The target is a DUF3558 domain-containing protein from Bosea.

Target sequence: MRKLMLPVLATILLAASSGRLAAQGADNPTCKLFTQNEAAAYVGASVGNAESGLLPGSSACSWSGEGADNKMSISVFPAGNALQLKNWGFESWEGFRSLPNIGAKAYVARTPVMEIMGKKMGGEWQSGAIVGNDYVAVGLKGPKANADAAVALLKEAIKRRQ

Starting nanobody, numbered sequentially along the chain: QVQLVESGGGLVQPGGSLRLSCAASGSISSLAAIGWYRQAPGEQRESVASMVFPFDIIYADSVKGRFTISRDNAKNTVALQMNSLKPEDTAVYYCHAKVYRGGKIKDYWGQGTQVTVSS

Predicted complex (target, then binder):
């Protein structure tokens, strides 16, 4: 029973000591959209617990495995924060496809790799769309990650975020 | 081209706070990351905090819990709230952006703003 939410109370307690922003984001609705087991199934490998993103004005969540190679990410932004999607240049990304039946500016592609603070970022299958007043984006890395898996994840995230 | 303009630097006592702001303009429509670097005299420039769109924020270990990066929802501005400032935070702080260009990533830098933490 989701209303029994003993894990929610435990999450709040755990975050008080080490993950203050994550504890204050215990009501992060994006982290509640998928379970750890579901994230592992999309990735095709073990992943850790949901970790709330810290981006102001969005609800972002990720499940990460060992190393940089196994990760599922979901983000929901107000569409105004994504108003520049037409100029993102994602048409030049590896494996780009437009997804006109999913939403405005809907796409899937593999992101370029970059390095930030010694961490390898990107190189993931990303799919995103403007749906209503939201920009919804997902990212996948792992043994089962591919364009179709990212699109399937995007569709499910769109459905569940309602 | 991308233009980045920082503001909000200054002199503050240890334990104090400052808020830096970065206004981003120009061809920023393909923003991959935006954040802050700092450079103390005689030191290498180091990353402090970055927003990595659309999922992640990353902080240097030395500033975690004290610094918070944020973005104005309606504008292409990013801020760095710096609390519990220490003398070792004294540096020139630079706004930095990574922008997707033709399937590649290009780096852009602001002019920098001085932060001095001194008694």
């Amino acid at each position: 029973m989701r209303k029994l939410m003993l894990p929610v109370l435990a999450t709040i307690l755990l975050a008080a000591s080490s993950g203050r922003l994550a504890a204050q984001g215990a009501d992060n609705p994006t982290c509640k959209l998928f379970t750890q087991n579901e994230a592992a199934a999309y990735v095709g490998a073990s992943v850790g617990n949901a970790e709330s993103g810290l981006l102001p004005g969005s609800s972002a969540c990720s499940w990460s495995g060992e190393g940089a190679d196994n990760k599922m990410s979901i983000s929901v932004f107000p569409a105004g924060n994504a108003l520049q999607l037409k100029n993102w240049g994602f048409e030049s990304w590896e494996g780009f496809r437009s997804l006109p039946n999913i939403g405005a500016k809907a796409y899937v592609a593999r992101t370029p790799v970059m390095e930030i603070m010694g961490k390898k970022m990107g190189g993931e299958w990303q799919s995103g769309a403007i749906v209503g007043n939201d920009y919804v984006a997902v990212g996948l890395k792992g043994p089962k990650a591919n364009a179709d898996a990212a699109v399937a994840l995007l569709k499910e995230a769109i459905k569940r975020r309602q | 081209q991308v233009q980045l303009v920082e503001s909000g630097g200054g002199l503050v006592q240890p334990g104090g706070s400052l808020r830096l702001s970065c206004a981003a303009s120009g061809s920023i429509s393909s923003l991959a990351a935006i954040g802050w670097y700092r450079q103390a005299p005689g030191e290498q420039r180091e990353s402090v905090a970055s927003m990595v769109f659309p999922f992640d924020i990353i902080y240097a270990d030395s500033v975690k819990g004290r610094f918070t990066i944020s973005r104005d929802n309606a504008k292409n501005t990013v801020a760095l709230q710096m609390n519990s400032l220490k003398p070792e935070d004294t540096a020139v702080y630079y706004c930095h952006a990574k922008v997707y260009r033709g399937g590649k990533i290009k780096d852009y830098w602001g002019q920098g703003t001085q932060v001095t933490v001194s008694s």

All structures and outcomes here come from computation, and none has been checked at the bench.

## Round 1: Y100F, G103W and I105M

Making Y100F, G103W and I105M together in CDR3 leaves the design ranked far lower than its parent, the best design so far. In the parent, Y100 lies against target W93 and P112, the G103 backbone hydrogen-bonds to target S92, and I105 meets target M114. The variant cannot be placed reliably on the target, so there are no new contacts to compare and no single swap to blame.

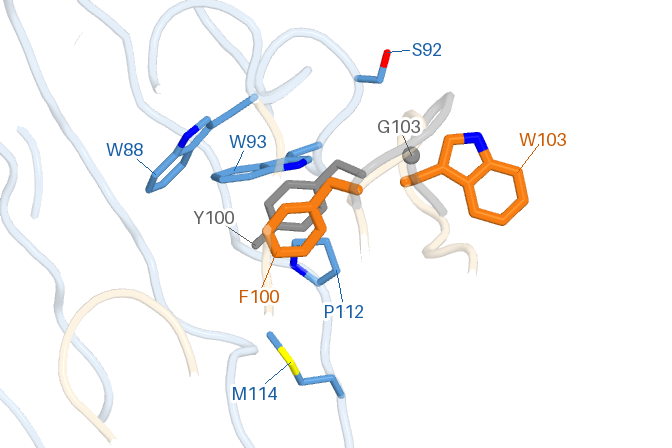
Y100F and G103W near target W88, S92, W93, P112 and M114, with old side chains gray, new ones orange and target residues blue. The close-ups each come from a single predicted structure, whose polar contacts are dashed; the description keeps to bonds found in a majority of the models.

## Round 2: G102S

G102S, also in CDR3, ranks about level with the parent, which stays. The glycine only grazes target S92, and the serine finds no lasting partner, so the position seems peripheral.

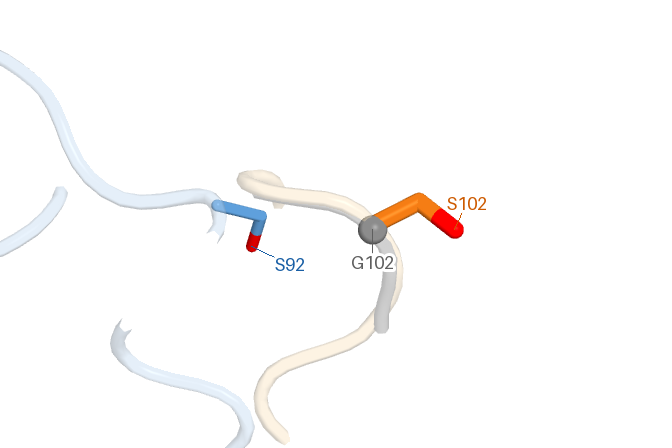
G102S beside target S92.

## Round 3: G102P

With G102P, predicted affinity is essentially unchanged, and the swap is dropped. Proline brushes target S92 much as glycine does. The neighboring G103 loses its backbone hydrogen bond to that serine, while binder P54 and I57 pick up target Q126 and P56, respectively. These small changes may cancel.

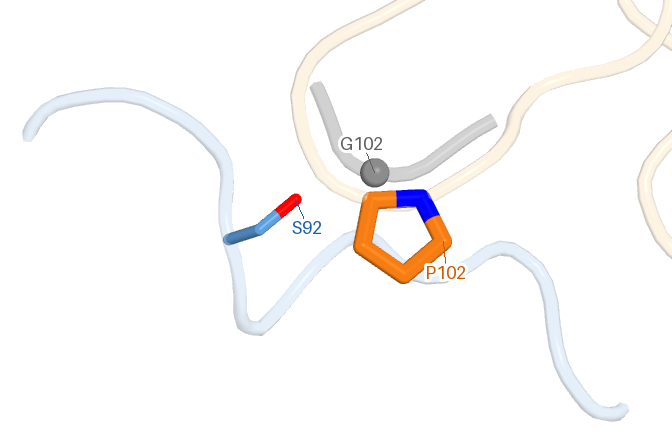
G102P beside target S92.

## Round 4: I58M

The CDR2 swap I58M is expected to enhance affinity, and it becomes the parent. Isoleucine reaches target M117 and M121; methionine keeps both and adds I116 and K119. Being longer, unbranched and flexible, it can probably settle along more of this largely greasy stretch, where even lysine offers a hydrocarbon stem.

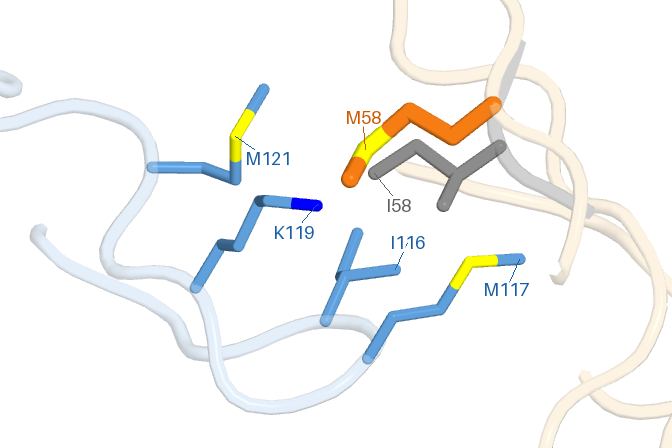
I58M among target I116, M117, K119 and M121.

## Round 5: G26S, S27F and Y100L

Combining G26S and S27F in CDR1 with Y100L in CDR3 gives a design that ranks higher, and all three carry forward. Neither old CDR1 residue has a steady partner. Now S26 rests on target N87, while F27 nestles among target A82, L85, W88, F90 and Y135 and makes a backbone-to-backbone hydrogen bond with N87. L100 keeps the tyrosine's contacts with target W93 and P112 but gives up W88.

The binder shifts, drawing S29 and S30 onto more of the target while CDR2 loses some contacts, including the P54 backbone hydrogen bond to target S75. An aromatic ring suits the hydrophobic patch that F27 finds, though this round cannot divide the credit among the swaps.

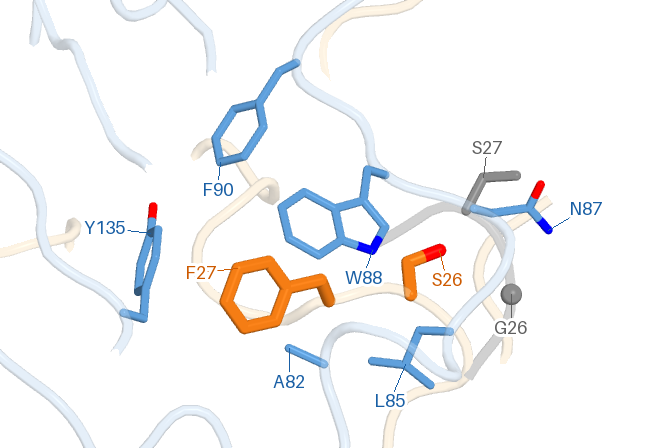
S27F and G26S near target A82, L85, N87, W88, F90 and Y135, with the old binder laid onto the new pose.

## Round 6: F27L

F27L on its own ranks far lower and is discarded. Of the ring's partners, leucine retains only target L85, and the backbone bond to N87 goes. Binder S29 and S30 also lose contacts, with target Y135, W88 and G89. Hydrophobicity alone is apparently not enough: the broad, flat ring seems to seat the surrounding loop.

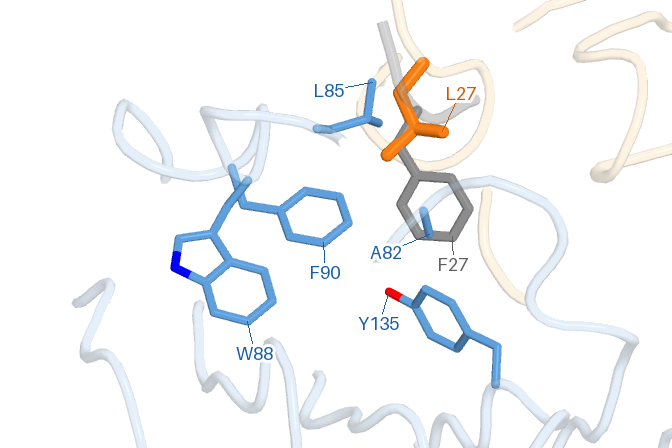
F27L among target A82, L85, W88, F90 and Y135.

## Round 7: F53G

Removing a CDR2 ring with F53G is expected to enhance affinity, and this design takes over as parent. F53 lies on target F77, Q126, Y135 and A137, whereas glycine holds no steady contact. Next door, however, P54 gains target Q126 and A137, and V52 recovers target I116, at the cost of a few contacts, including that of F27 with target F90. Perhaps the ring crowds the loop, or glycine allows a more comfortable backbone shape; the contacts alone do not settle it.

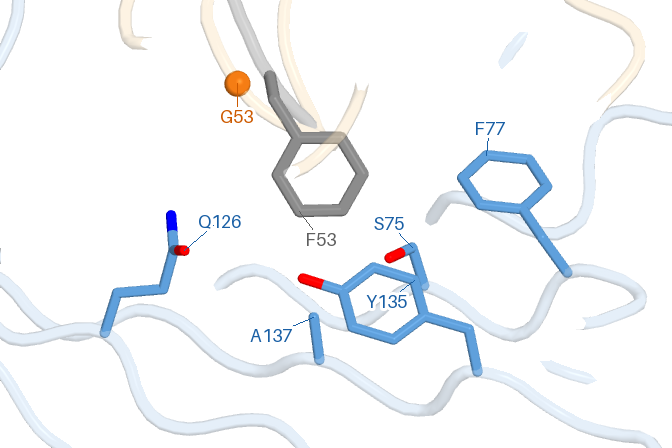
F53G near target S75, F77, Q126, Y135 and A137.

## Round 8: F27I

F27I is expected to reduce affinity sharply, so the parent stands. Isoleucine leaves the patch formed by target A82, L85, W88 and Y135 and merely skims N87. The pose moves, with binder L31 now backbone-bonded to N87 and lying against W88. Like leucine, this branched aliphatic side chain seems a poor substitute for the ring.

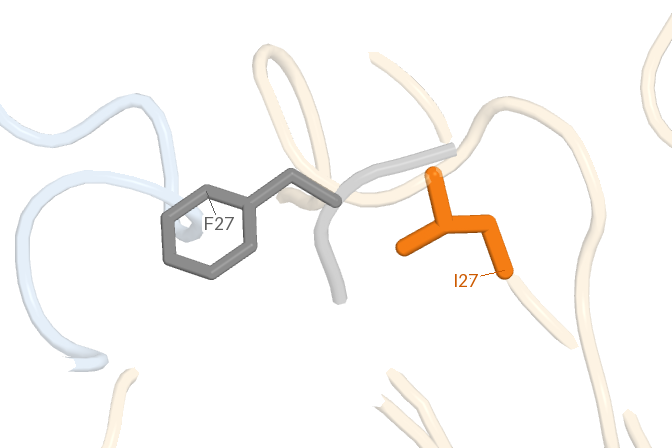
F27I with the old binder laid onto the new pose, and no target residue near enough to draw.

## Round 9: V52L

The design carrying V52L in CDR2 ranks far lower and is set aside. Leucine touches the same target residues as valine, I116 and M121, so the local contacts do not explain the drop. But the binder shifts, and F27 comes away from target A82 and L85. Plausibly the longer side chain changes how CDR2 sits, and CDR1 pays for it.

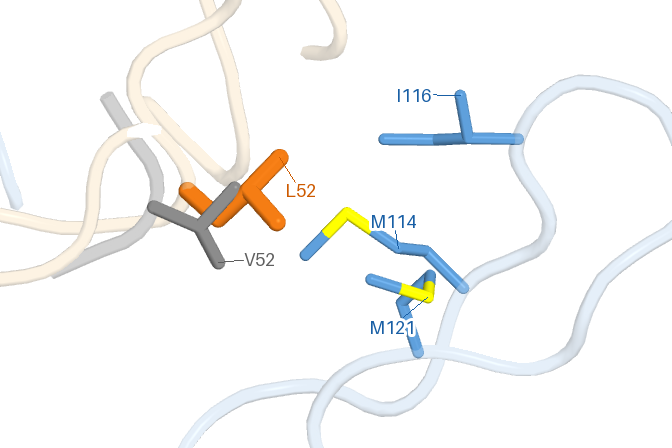
V52L near target M114, I116 and M121.

## Round 10: S26F

S26F in CDR1 leaves the ranking about where it is and is not kept. Serine touches target N87, and phenylalanine extends that to W88 and G89. There is room for a ring here, but the extra surface brings no clear predicted benefit.

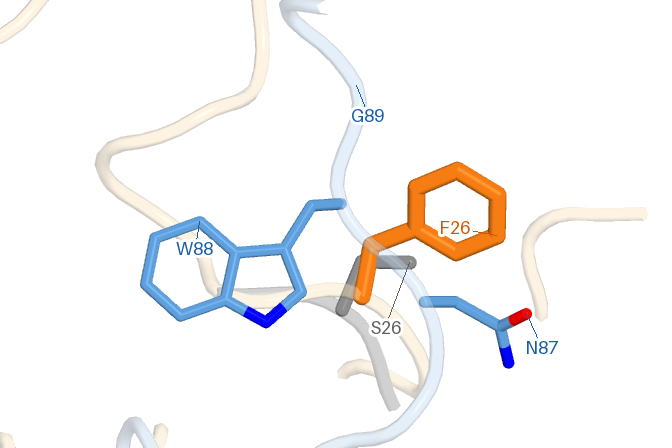
S26F beside target N87, W88 and G89.

## Round 11: F27S

Restoring the original serine with F27S ranks far lower, and the parent keeps its phenylalanine. S27 has no stable contact, and the pose changes so that the backbones of binder I28, S30 and L31 bond to target N87 instead. This isolates one swap from round 5 and shows that the current design depends heavily on F27.

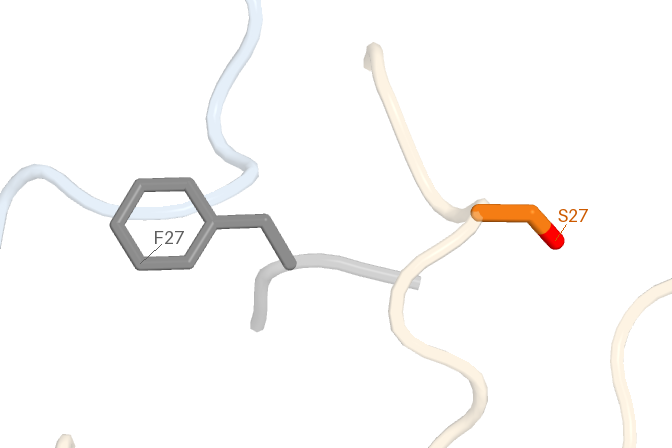
F27S with the old binder laid onto the new pose, and no target residue within drawing range.

## Round 12: F27W, L31P and Y59R

F27W and L31P in CDR1, made with Y59R in CDR2, are expected to reduce affinity greatly, and none is retained. In the shifted pose, tryptophan keeps none of the phenylalanine's contacts. P31 meets target W88 where leucine only grazed W93, and R59 meets target L54 where tyrosine skimmed L55 and M117. The larger ring may not fit, but proline could equally be distorting the loop.

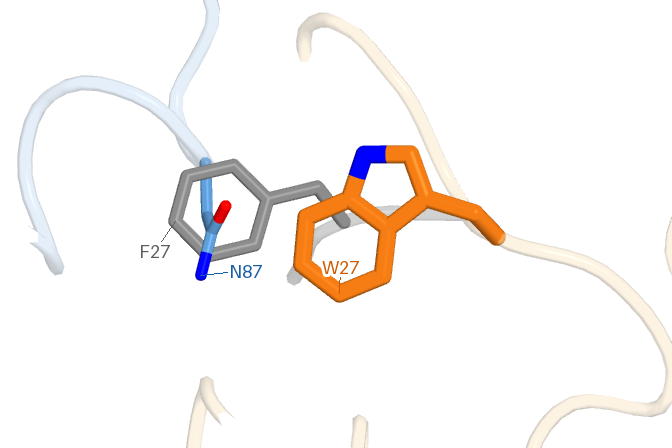
F27W near target N87, with the old binder laid onto the new pose.

## Round 13: F55M, I57W and M58S

Three CDR2 swaps, F55M, I57W and M58S, together rank far lower and are dropped. Binder F55 spreads across the target's strands, touching S73, I74, S75, E124, Q126, A137, V138 and G139; methionine holds only S75, Q126, A137 and V138. W57 keeps the isoleucine's contact with target L55 and adds A60 and a backbone hydrogen bond to K71. S58 abandons the whole stretch that methionine covered. The pose shifts and F27 is displaced too, so the lost hydrophobic contacts probably outweigh the tryptophan's gains.

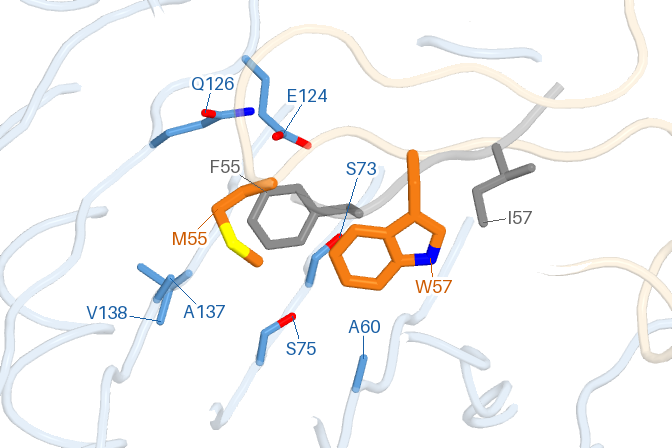
F55M and I57W near target A60, S73, S75, E124, Q126, A137 and V138.

## Round 14: F27W, F55L and D56N

With F27W in CDR1 and F55L and D56N in CDR2, the design ranks far lower, leaving the parent in place. The binder moves, and W27 reaches only target K86. The new leucine covers less of the strands, touching target F77, Q126 and A137. Neutral N56 trades the aspartate's salt bridge with target K71, and its contact with M121, for a hydrogen bond to E124. Any of these changes could be costly.

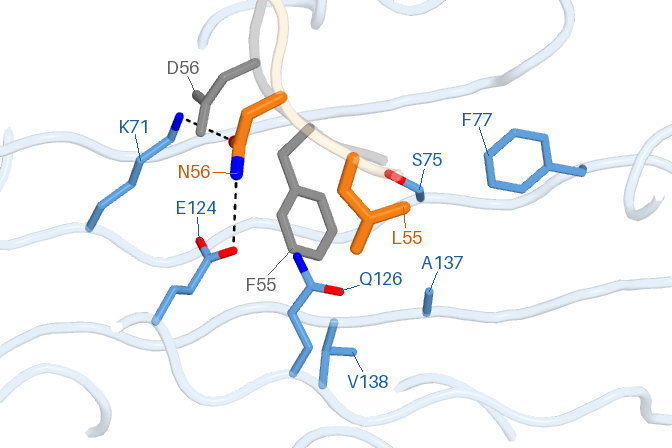
F55L and D56N near target K71, S75, F77, E124, Q126, A137 and V138.

## Round 15: F27L

F27L, now in the parent that carries G53, is expected to reduce affinity steeply and is not adopted. Leucine loses the ring's hydrophobic partners and only brushes target N87. The pose shifts, and binder S26, S29 and S30 leave target N87, Y135 and W88, respectively. The preference for phenylalanine thus holds with either residue at binder position 53.

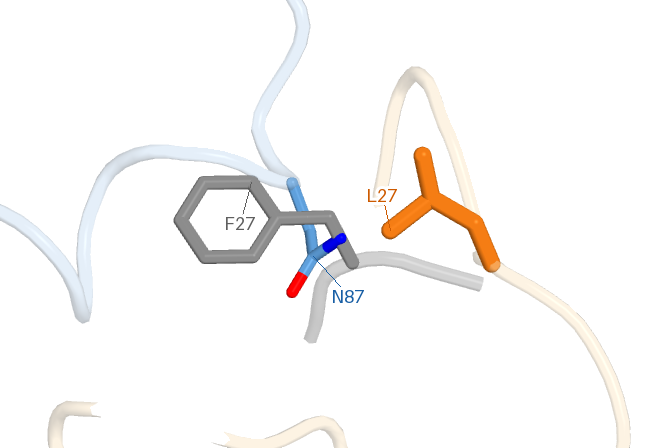
F27L near target N87, with the old binder laid onto the new pose.

## Round 16: L31Y

For L31Y in CDR1, the ranking hardly moves, and the parent stays. Both side chains only graze target W93. Small gains nearby, including a backbone hydrogen bond from binder S25 to target N87, make no clear difference.

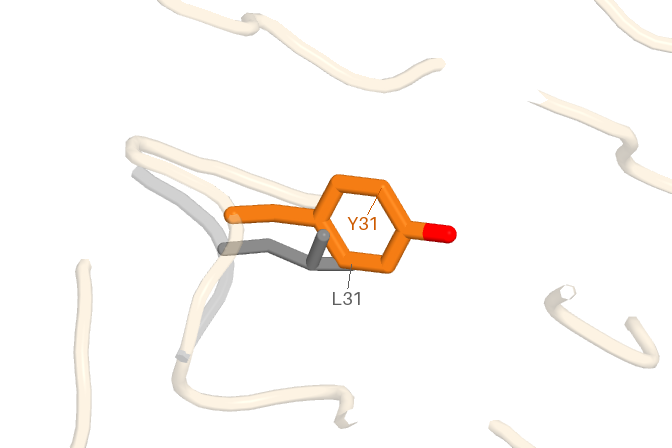
L31Y, with no target residue close enough to be drawn.

## The best design

The best design comes from round 7 and carries G26S, S27F, F53G, I58M and Y100L. It ranks far higher than the start, with a confidently predicted interface.

Final sequence: QVQLVESGGGLVQPGGSLRLSCAASSFISSLAAIGWYRQAPGEQRESVASMVGPFDIMYADSVKGRFTISRDNAKNTVALQMNSLKPEDTAVYYCHAKVLRGGKIKDYWGQGTQVTVSS

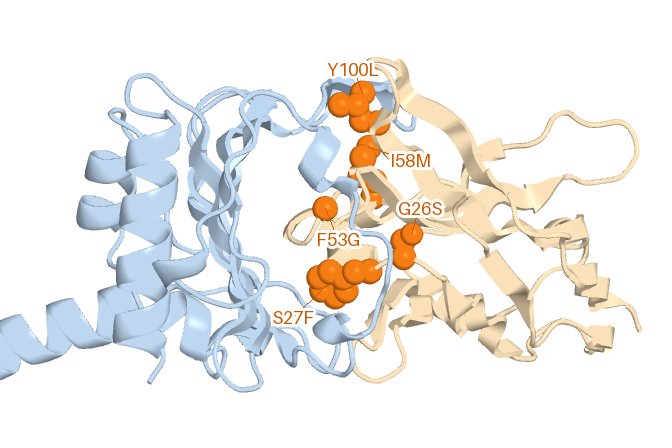
The final complex, with the target pale blue, the binder pale orange and side chains that differ from the start as orange spheres.

## What this target wants

The predictions most clearly favor phenylalanine at binder position 27, against target A82, L85, W88 and Y135, with its backbone bonded to N87. Leucine, isoleucine and serine all rank far lower there, as do both combinations containing tryptophan.

In CDR2, they favor flexible methionine at 58 along target I116, M117, K119 and M121, glycine over phenylalanine at 53, and compact valine over leucine at 52. The F55 ring on the target's strands and the D56 salt bridge to target K71 look worth keeping, although both change only in combinations. The same caution applies to CDR3, where L100 meets target W93 and P112.

Binder positions 26, 31 and 102 tolerate the single swaps tried without clear gain. The thing to avoid is any change, even a conservative one in another loop, that unseats F27: in these models, new backbone hydrogen bonds to target N87 do not make up for it.